# Designing an antibody Fv against a Nonomuraea ferredoxin-type protein

The target is a 4Fe-4S ferredoxin-type domain-containing protein from a species of Nonomuraea.

Target sequence: MSRAPDPLEEYHGLHVAPPQEGHERIAWASPAARCVRFRVRRHTCSGCAPCYEVCVAGGLSFVRRSADGVVHETVWTLTAETERIWGALLRGEAR

Starting Fv, numbered sequentially along each chain: VH: EVQLVESGGGLVQPGGSLRLSCATSGYTSSGYSVHWVRQAPGKGLEWVASINTYVGIINYNQRFKGRFTISLDKSKRTAYLQMNSLRAEDTAVYYCASPEVSELDYWGQGTLVTVSS VL: DIQMTQSPSSLSASVGDRVTITCRASQSLSDYDDIDLHWYQQKPGKAPKVLISYVDELESGVPSRFSGSGSGTDFTLTISSLQPEDFATYYCQHYEDGSGTFGQGTKVEIK

Here is the predicted structure of the unmutated complex.
Amino acid sequence: MSRAPDPLEEYHGLHVAPPQEGHERIAWASPAARCVRFRVRRHTCSGCAPCYEVCVAGGLSFVRRSADGVVHETVWTLTAETERIWGALLRGEAR
Amino acid sequence: EVQLVESGGGLVQPGGSLRLSCATSGYTSSGYSVHWVRQAPGKGLEWVASINTYVGIINYNQRFKGRFTISLDKSKRTAYLQMNSLRAEDTAVYYCASPEVSELDYWGQGTLVTVSS
Amino acid sequence: DIQMTQSPSSLSASVGDRVTITCRASQSLSDYDDIDLHWYQQKPGKAPKVLISYVDELESGVPSRFSGSGSGTDFTLTISSLQPEDFATYYCQHYEDGSGTFGQGTKVEIK
Repeated sequence: MSRAPDPLEEYHGLHVAPPQEGHERIAWASPAARCVRFRVRRHTCSGCAPCYEVCVAGGLSFVRRSADGVVHETVWTLTAETERIWGALLRGEAR
Repeated sequence: EVQLVESGGGLVQPGGSLRLSCATSGYTSSGYSVHWVRQAPGKGLEWVASINTYVGIINYNQRFKGRFTISLDKSKRTAYLQMNSLRAEDTAVYYCASPEVSELDYWGQGTLVTVSS
Repeated sequence: DIQMTQSPSSLSASVGDRVTITCRASQSLSDYDDIDLHWYQQKPGKAPKVLISYVDELESGVPSRFSGSGSGTDFTLTISSLQPEDFATYYCQHYEDGSGTFGQGTKVEIK
């Protein structure tokens, strides 16, 4: 079954908003070695830096941040917490 | 490659207890999840419990009314399923399994638990 | 918790037949971008094996005669031309944050 294009993918990709005053500071960590693969559910504009990705691996969820060949991750946790972080990033409420 | 090996199955009387072990290997870090899935003779798969090594989140199938406890010893890379107050209907092959993403890609060969007088 | 109901519980078919197995969720599985709905094959005396992940993505090494589809509450596994090695029991599973609920299974038997 083919999936209709995500409307956000048609215009250039998502961008995170500039950080608001007093924004949450995410504890970014270096990627740990895992099983061989992870799945990207969605991402911000791939041509921009940083690029943020919502990922699943090992039955858990996390946000991955890539800039200039450097990758960081949030803690691997439940879907609801990852979705909270993702929304906060998009709205400039976290960085 | 990721491998899982169950052990600890055997014959036990109703009301008894048994601890199953799931030895894991082939992970490059401690970041993984272990699931227990059982299958009674001639019946379907029944998910039992899971534990992850990142944040220690534990999930149980409520059908077992707290009789089963999952745990993990990270230093031994071994997950456990403690089964108490065993009943005849708990007779099954017990598999441990692990997701690569969210699908259970890795399975052990199973260990048989027989609950019988 | 979301329950998964498979139908039929068993079927008899001949080599070459088209086989369709249905899995129905007790509520819609489209709360997020992905649908964590997976299909497993199990042969007697063996552990289950992932066949299709995320509704319609074939696992490596799985023949193209297998396909998956569906959305909302209704999902289907199809075998377009049944082969002798496909006689097995098939399970759907919904996964959510460490909890993995299986359907009851569908046994595919040789006619």

Every structure here, like every gain, loss or tie, is computed rather than measured.

## The light-chain loops and heavy CDR-H1

Round 1. What does light Y32→W do in CDR-L1, where the tyrosine has no lasting contact with the target?

Result: It performs about like the starting design, which is kept. The tryptophan lies against target R42 and E83, and heavy E100 reaches target V36, but the added contact brings no clear predicted benefit.

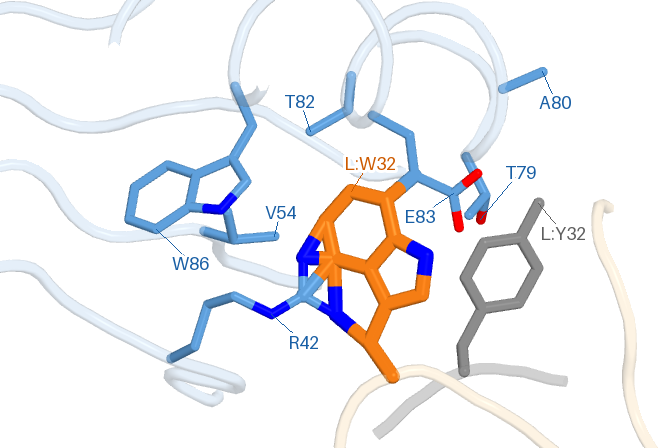
Light Y32→W near target R42, E83 and W86, with the old side chain gray, the new one orange and target residues blue. Here and below, any dashes link polar atoms that lie close in one sampled model; the text counts only contacts that most of the models share.

Round 2. Light G98 in CDR-L3 only grazes target G59. How does light G98→I fare?

Result: It outperforms the starting design in silico and is carried forward. The isoleucine rests against target G59 and L60, probably covering nonpolar surface that glycine, with no side chain, leaves open.

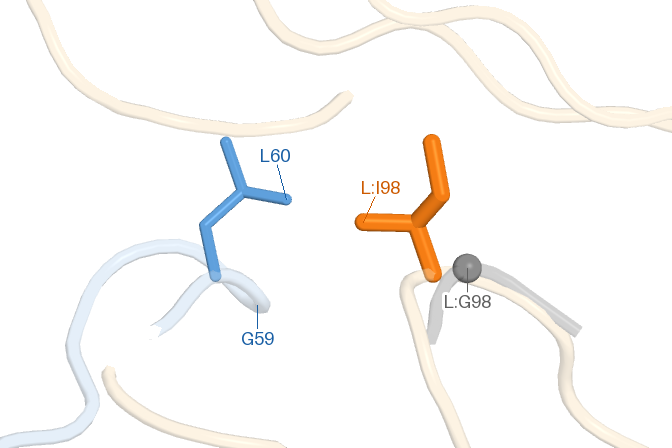
Light G98→I beside target G59 and L60.

Round 3. What comes of heavy Y32→F, which removes the hydroxyl from a CDR-H1 residue that brushes target G58?

Result: The variant ties with the best design so far and is set aside. The phenylalanine only skims target G58 and L60, while light D34 settles against target R41. The hydroxyl seems to matter little.

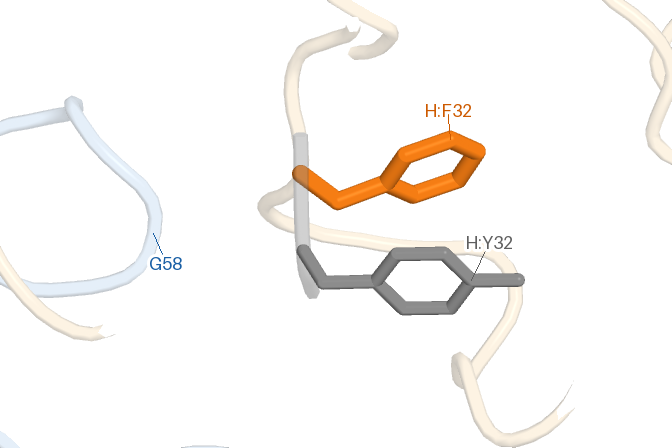
Heavy Y32→F beside target G58.

Round 4. Heavy G31 lightly touches target A33, G58 and W76, and light D33 forms a salt bridge with target R42. What follows from heavy G31→S + light D33→E?

Result: The prediction hardly moves, and neither substitution is kept. The serine meets target W76 as heavy Y54 loses it. The longer glutamate gives up the salt bridge, though light D34 gains contact with target R41. These gains and losses may cancel.

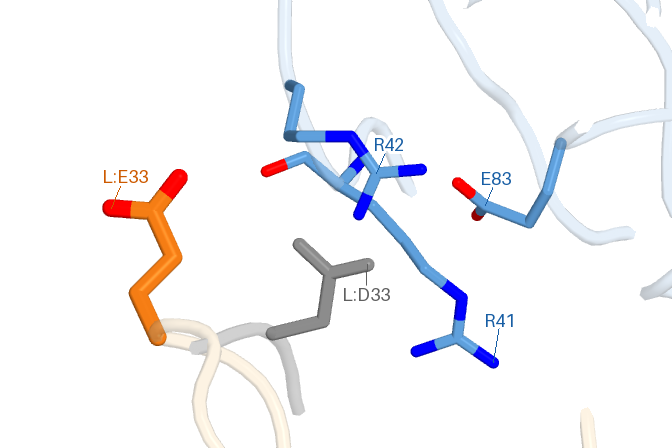
Light D33→E with target R41, R42 and E83.

Round 5. Light D31 in CDR-L1 has no consistent partner on the target. What happens with light D31→F?

Result: This substitution outperforms the best design so far in silico and joins light I98. The ring lies against target T79 and E83 on a helix. It likely covers the nonpolar parts of those side chains, and removing a negative charge near target E83 may also help.

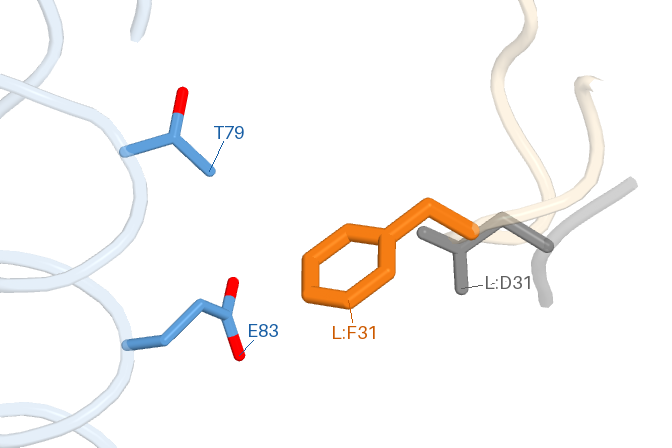
Light D31→F beside target T79 and E83.

## Around the target's arginines and G59 loop

Round 6. Light D34 forms salt bridges with target R39 and R41. What is the effect of light D34→N, similar in size but uncharged?

Result: It underperforms the best design so far by a wide margin in silico, so aspartate stays. A hydrogen bond to the backbone of target V40 replaces both bridges. Elsewhere, heavy V101 loses target R39, light F31 loses target T79, and light Y95 loses its hydrogen bond to target G59. This wider loosening may matter more than the charge itself.

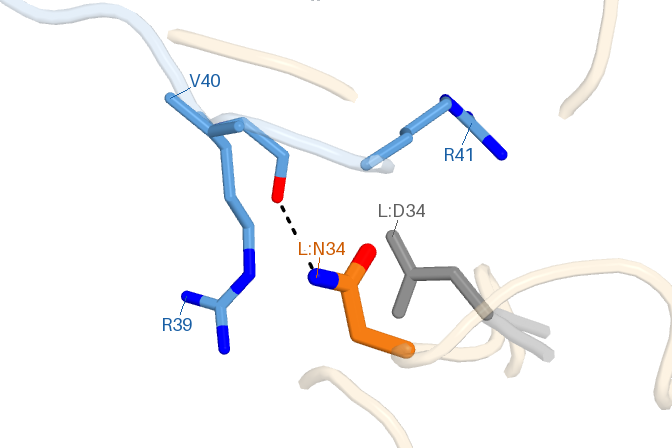
Light D34→N with target R39, V40 and R41.

Round 7. How does heavy E103→Y do in CDR-H3, where the glutamate forms a salt bridge with target R37?

Result: It comes out level with the best design so far and is not adopted. The tyrosine hardly reaches target R37, heavy Y27 leaves target C35, and light Y95 loses its hydrogen bond to target G59. The bridge appears dispensable, perhaps because heavy E100 can also pair with that arginine.

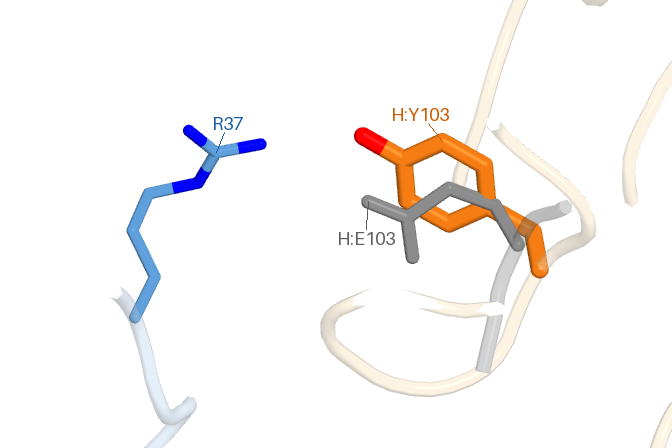
Heavy E103→Y beside target R37.

Round 8. Light I98 sits against target G59 and L60 and shares a backbone hydrogen bond with that glycine. What does light I98→F bring?

Result: In silico, the variant heavily underperforms the best design so far, and isoleucine remains. The ring touches target G59, L60 and L78, but heavy I57 loses contact with L60. The site probably has room for isoleucine, while a bulky ring crowds its neighbours.

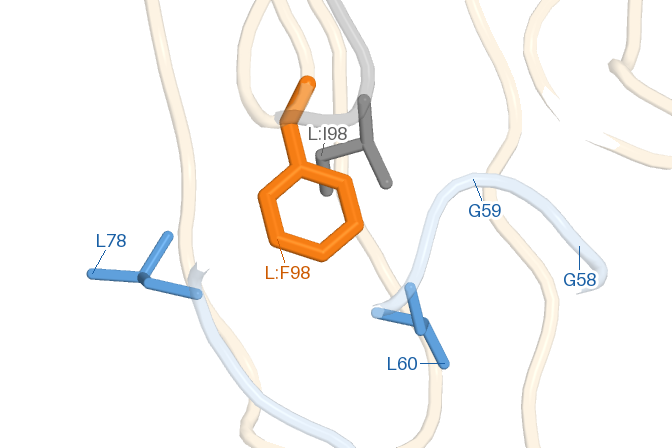
Light I98→F among target G58, G59, L60 and L78.

Round 9. Heavy P99 skims target G58 and G59, and light Y32 by now lies against target R41, R42 and E83. What about heavy P99→A + light Y32→F?

Result: Together they outperform the best design so far in silico, and both are carried forward. The alanine just brushes target G58, while the phenylalanine keeps the tyrosine's partners and adds target V54 and W86. Light F31 gains target V56 and S61, light I98 loses target L60, and heavy S33 trades its hydrogen bond to target G58 for simple contact. Closer nonpolar packing by the neighbouring rings could explain the gain, as could a more flexible CDR-H3, but neither substitution is tested alone.

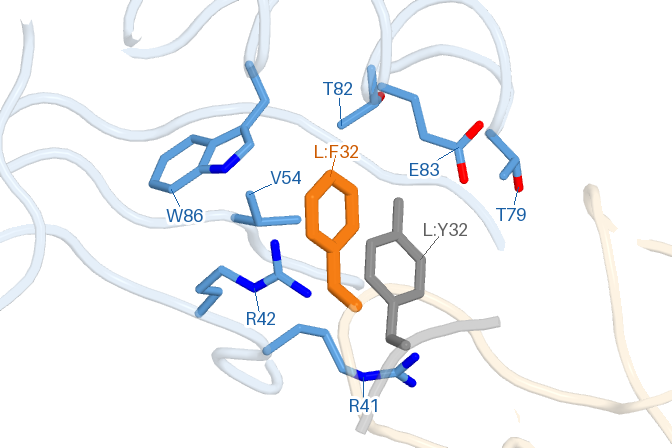
Light Y32→F with target R41, R42, V54, E83 and W86.

## Heavy CDR-H2 and the target's R39–R41 stretch

Round 10. Heavy V55 in CDR-H2 leans on target W76. How does the design respond to heavy V55→T?

Result: There is no clear change, and valine stays. Threonine keeps the contact and also meets target L60, suggesting that a similarly shaped but more polar side chain serves about as well.

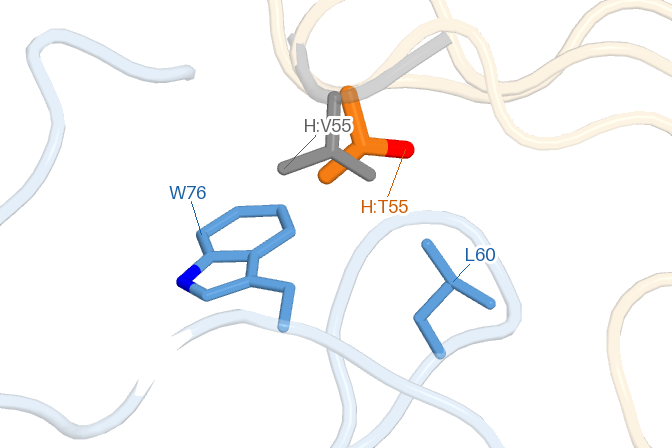
Heavy V55→T beside target L60 and W76.

Round 11. Light D34 pairs with target R39 and R41, while light E96 only grazes target T79. Where does light D34→N + light E96→L lead?

Result: The pair matches the best design so far and is left behind. The asparagine loses both salt bridges but still touches target R41, and the leucine reaches target V56, G59 and T79. Either the leucine offsets a loss, or the charge matters less in this design than in round 6.

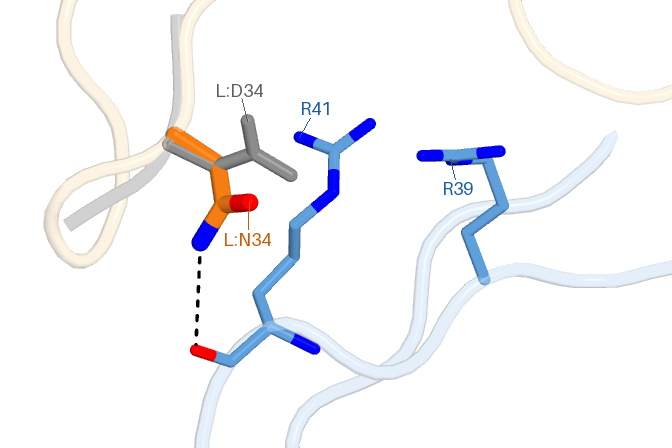
Light D34→N beside target R39 and R41.

Round 12. Heavy V101 nestles against target R37, F38, R39 and V56, with a backbone hydrogen bond to target G59, and light Y54 rests on target R39. What does heavy V101→S + light Y54→D do?

Result: The combination underperforms the best design so far in silico and is dropped. The serine keeps only the backbone bond and the contact with target R39. The new aspartate forms a salt bridge to that arginine as light D34 loses its own. Lost nonpolar contact with no net gain in charge pairing is a plausible cause, though either substitution could be responsible.

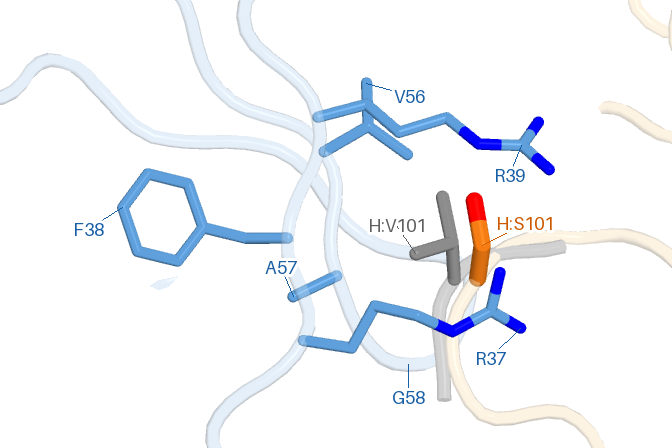
Heavy V101→S with target R37, F38, R39 and V56.

## CDR-H1, CDR-L1 and the light-chain tyrosines

Round 13. Heavy S30 brushes target A33, R34 and C35, and light D34 bridges target R39 and R41. How does heavy S30→D + light D34→N compare with the best design so far?

Result: The two designs are about even, so nothing is adopted. Heavy D30 makes a backbone hydrogen bond with target C35. Light N34 lies against target R41 and bonds to its backbone, which may partly replace the salt bridges.

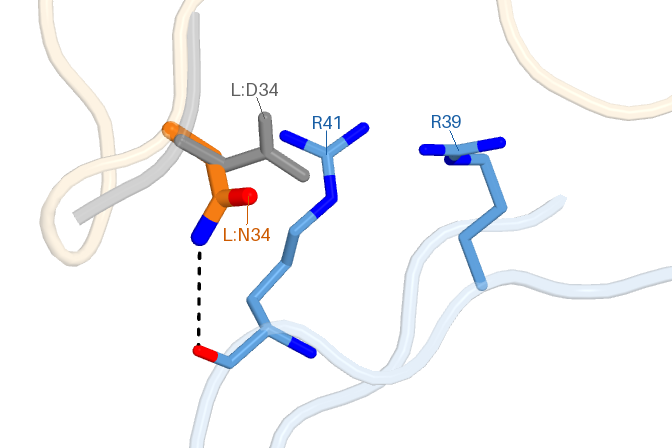
Light D34→N with target R39 and R41.

Round 14. What does light D34→N do alone in the current design, where the aspartate still pairs with target R39 and R41?

Result: This time it is neutral, and aspartate is retained. The asparagine again touches target R41 and hydrogen-bonds to its backbone. The ties in rounds 11 and 13 therefore need no rescue by a second substitution. Only heavy A99 and light F32 separate this background from that of round 6, so that pair apparently makes the interface less dependent on the charge.

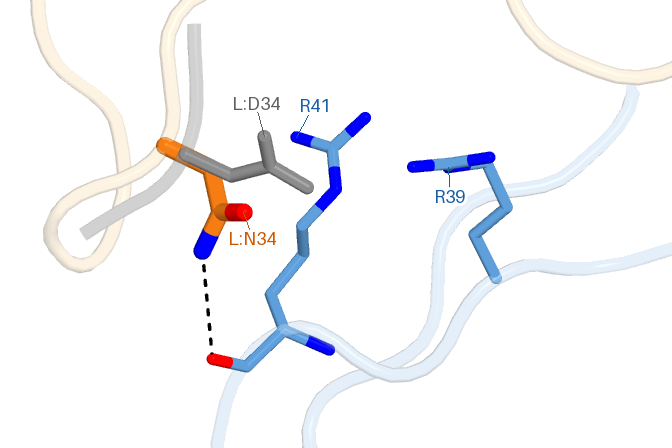
Light D34→N near target R39 and R41.

Round 15. Light S30 makes no sustained contact with the target. What comes of light S30→D?

Result: It draws level with the best design so far and is not kept. The aspartate also stays clear of the target. Elsewhere, contacts gained with target R37, R42 and L60 may balance those that light F31 loses with target V56, S61 and T82.

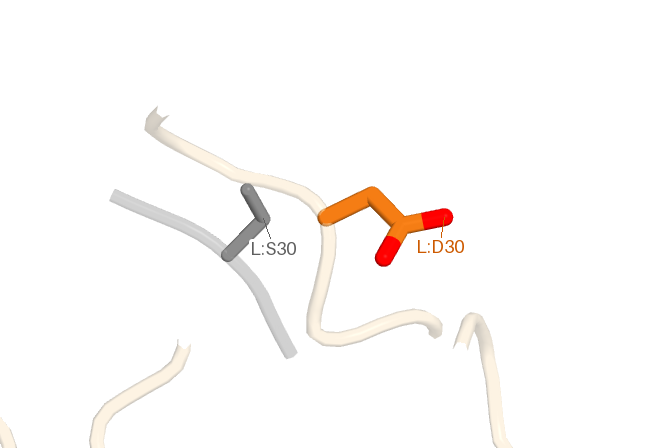
Light S30→D, with no target residue close enough to draw.

Round 16. Light Y54 lies against target R39, and light Y95 against target G59. What happens with light Y54→L + light Y95→S?

Result: Predicted performance holds steady, and both tyrosines stay. Leucine maintains the contact with target R39, while serine loses touch with the target. New contacts from light D33 to target R41 and from light E96 to target T79 may compensate.

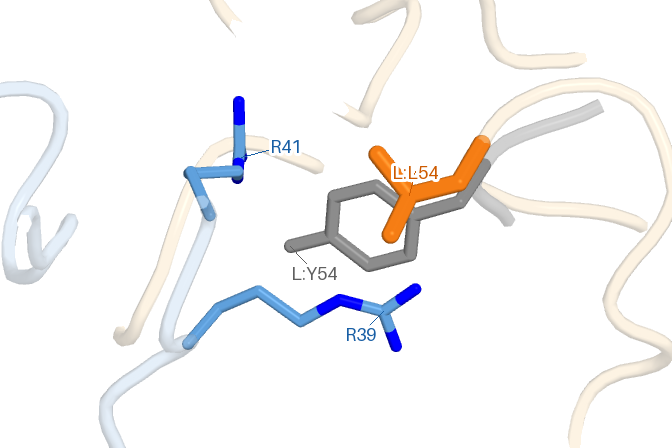
Light Y54→L beside target R39 and R41.

Round 17. How does heavy S30→D fare alone, replacing a serine that skims target A33, R34 and C35?

Result: It neither outperforms nor underperforms the best design so far in silico, and serine stays. The backbone hydrogen bond with target C35 reappears, and heavy E100 rests against target R37, without evident benefit.

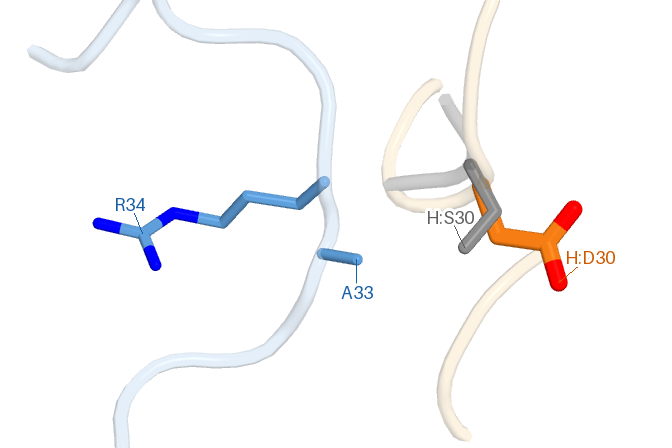
Heavy S30→D near target A33 and R34.

Round 18. What does heavy S30→Y do at the same position, on the fringe of target A33, R34 and C35?

Result: Another tie leaves the best design so far unchanged. Tyrosine makes the same backbone bond with target C35 as aspartate does. With such different residues faring alike, the side chain here probably contributes little.

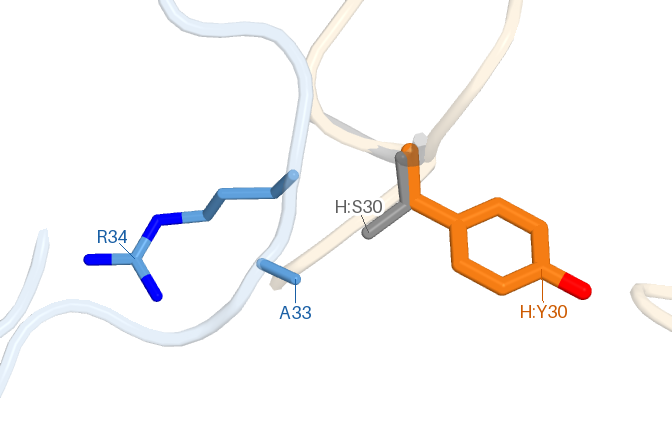
Heavy S30→Y near target A33 and R34.

## The whole interface

The best design overall comes from round 9 and carries heavy P99→A + light D31→F + light Y32→F + light G98→I. It far outperforms the starting design in silico, and its interface is predicted with confidence.

Final sequence: VH: EVQLVESGGGLVQPGGSLRLSCATSGYTSSGYSVHWVRQAPGKGLEWVASINTYVGIINYNQRFKGRFTISLDKSKRTAYLQMNSLRAEDTAVYYCASAEVSELDYWGQGTLVTVSS VL: DIQMTQSPSSLSASVGDRVTITCRASQSLSFFDDIDLHWYQQKPGKAPKVLISYVDELESGVPSRFSGSGSGTDFTLTISSLQPEDFATYYCQHYEDISGTFGQGTKVEIK

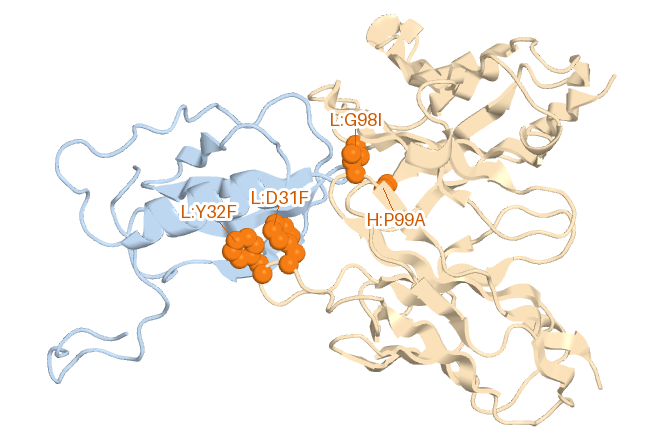
The final complex, with the target pale blue, the binder pale orange and the side chains that differ from the start shown as orange spheres.

What does this target want from a binder? The predictions favor nonpolar cover for the target's T79–W86 helical surface and nearby V54 and V56. Phenylalanine at light 31 helps on its own, while phenylalanine at light 32 is supported only together with alanine at heavy 99.

At the target's G58–L60 stretch, they favor isoleucine at light 98 over both glycine and phenylalanine. Light I98, heavy E100 and heavy V101 hold this stretch through modelled backbone hydrogen bonds. Nearby, heavy Y54 and V55 cover target W76, and light D97 hydrogen-bonds to target T79.

In the model, acidic side chains meet the target's arginines: heavy E100, E103 and D105 at R37, light D34 and E57 at R39, light D34 and D36 at R41, and light D33 at R42. Some of these bridges appear expendable, but aspartate is the safer choice at light 34, where asparagine is very costly in one background and neutral in another.

The predictions argue against a bulky ring at light 98 and against making heavy 101 and light 54 small and polar together. They show no clear gain from the substitutions tried at heavy 30, 32 and 55 or light 30, even where these add contacts.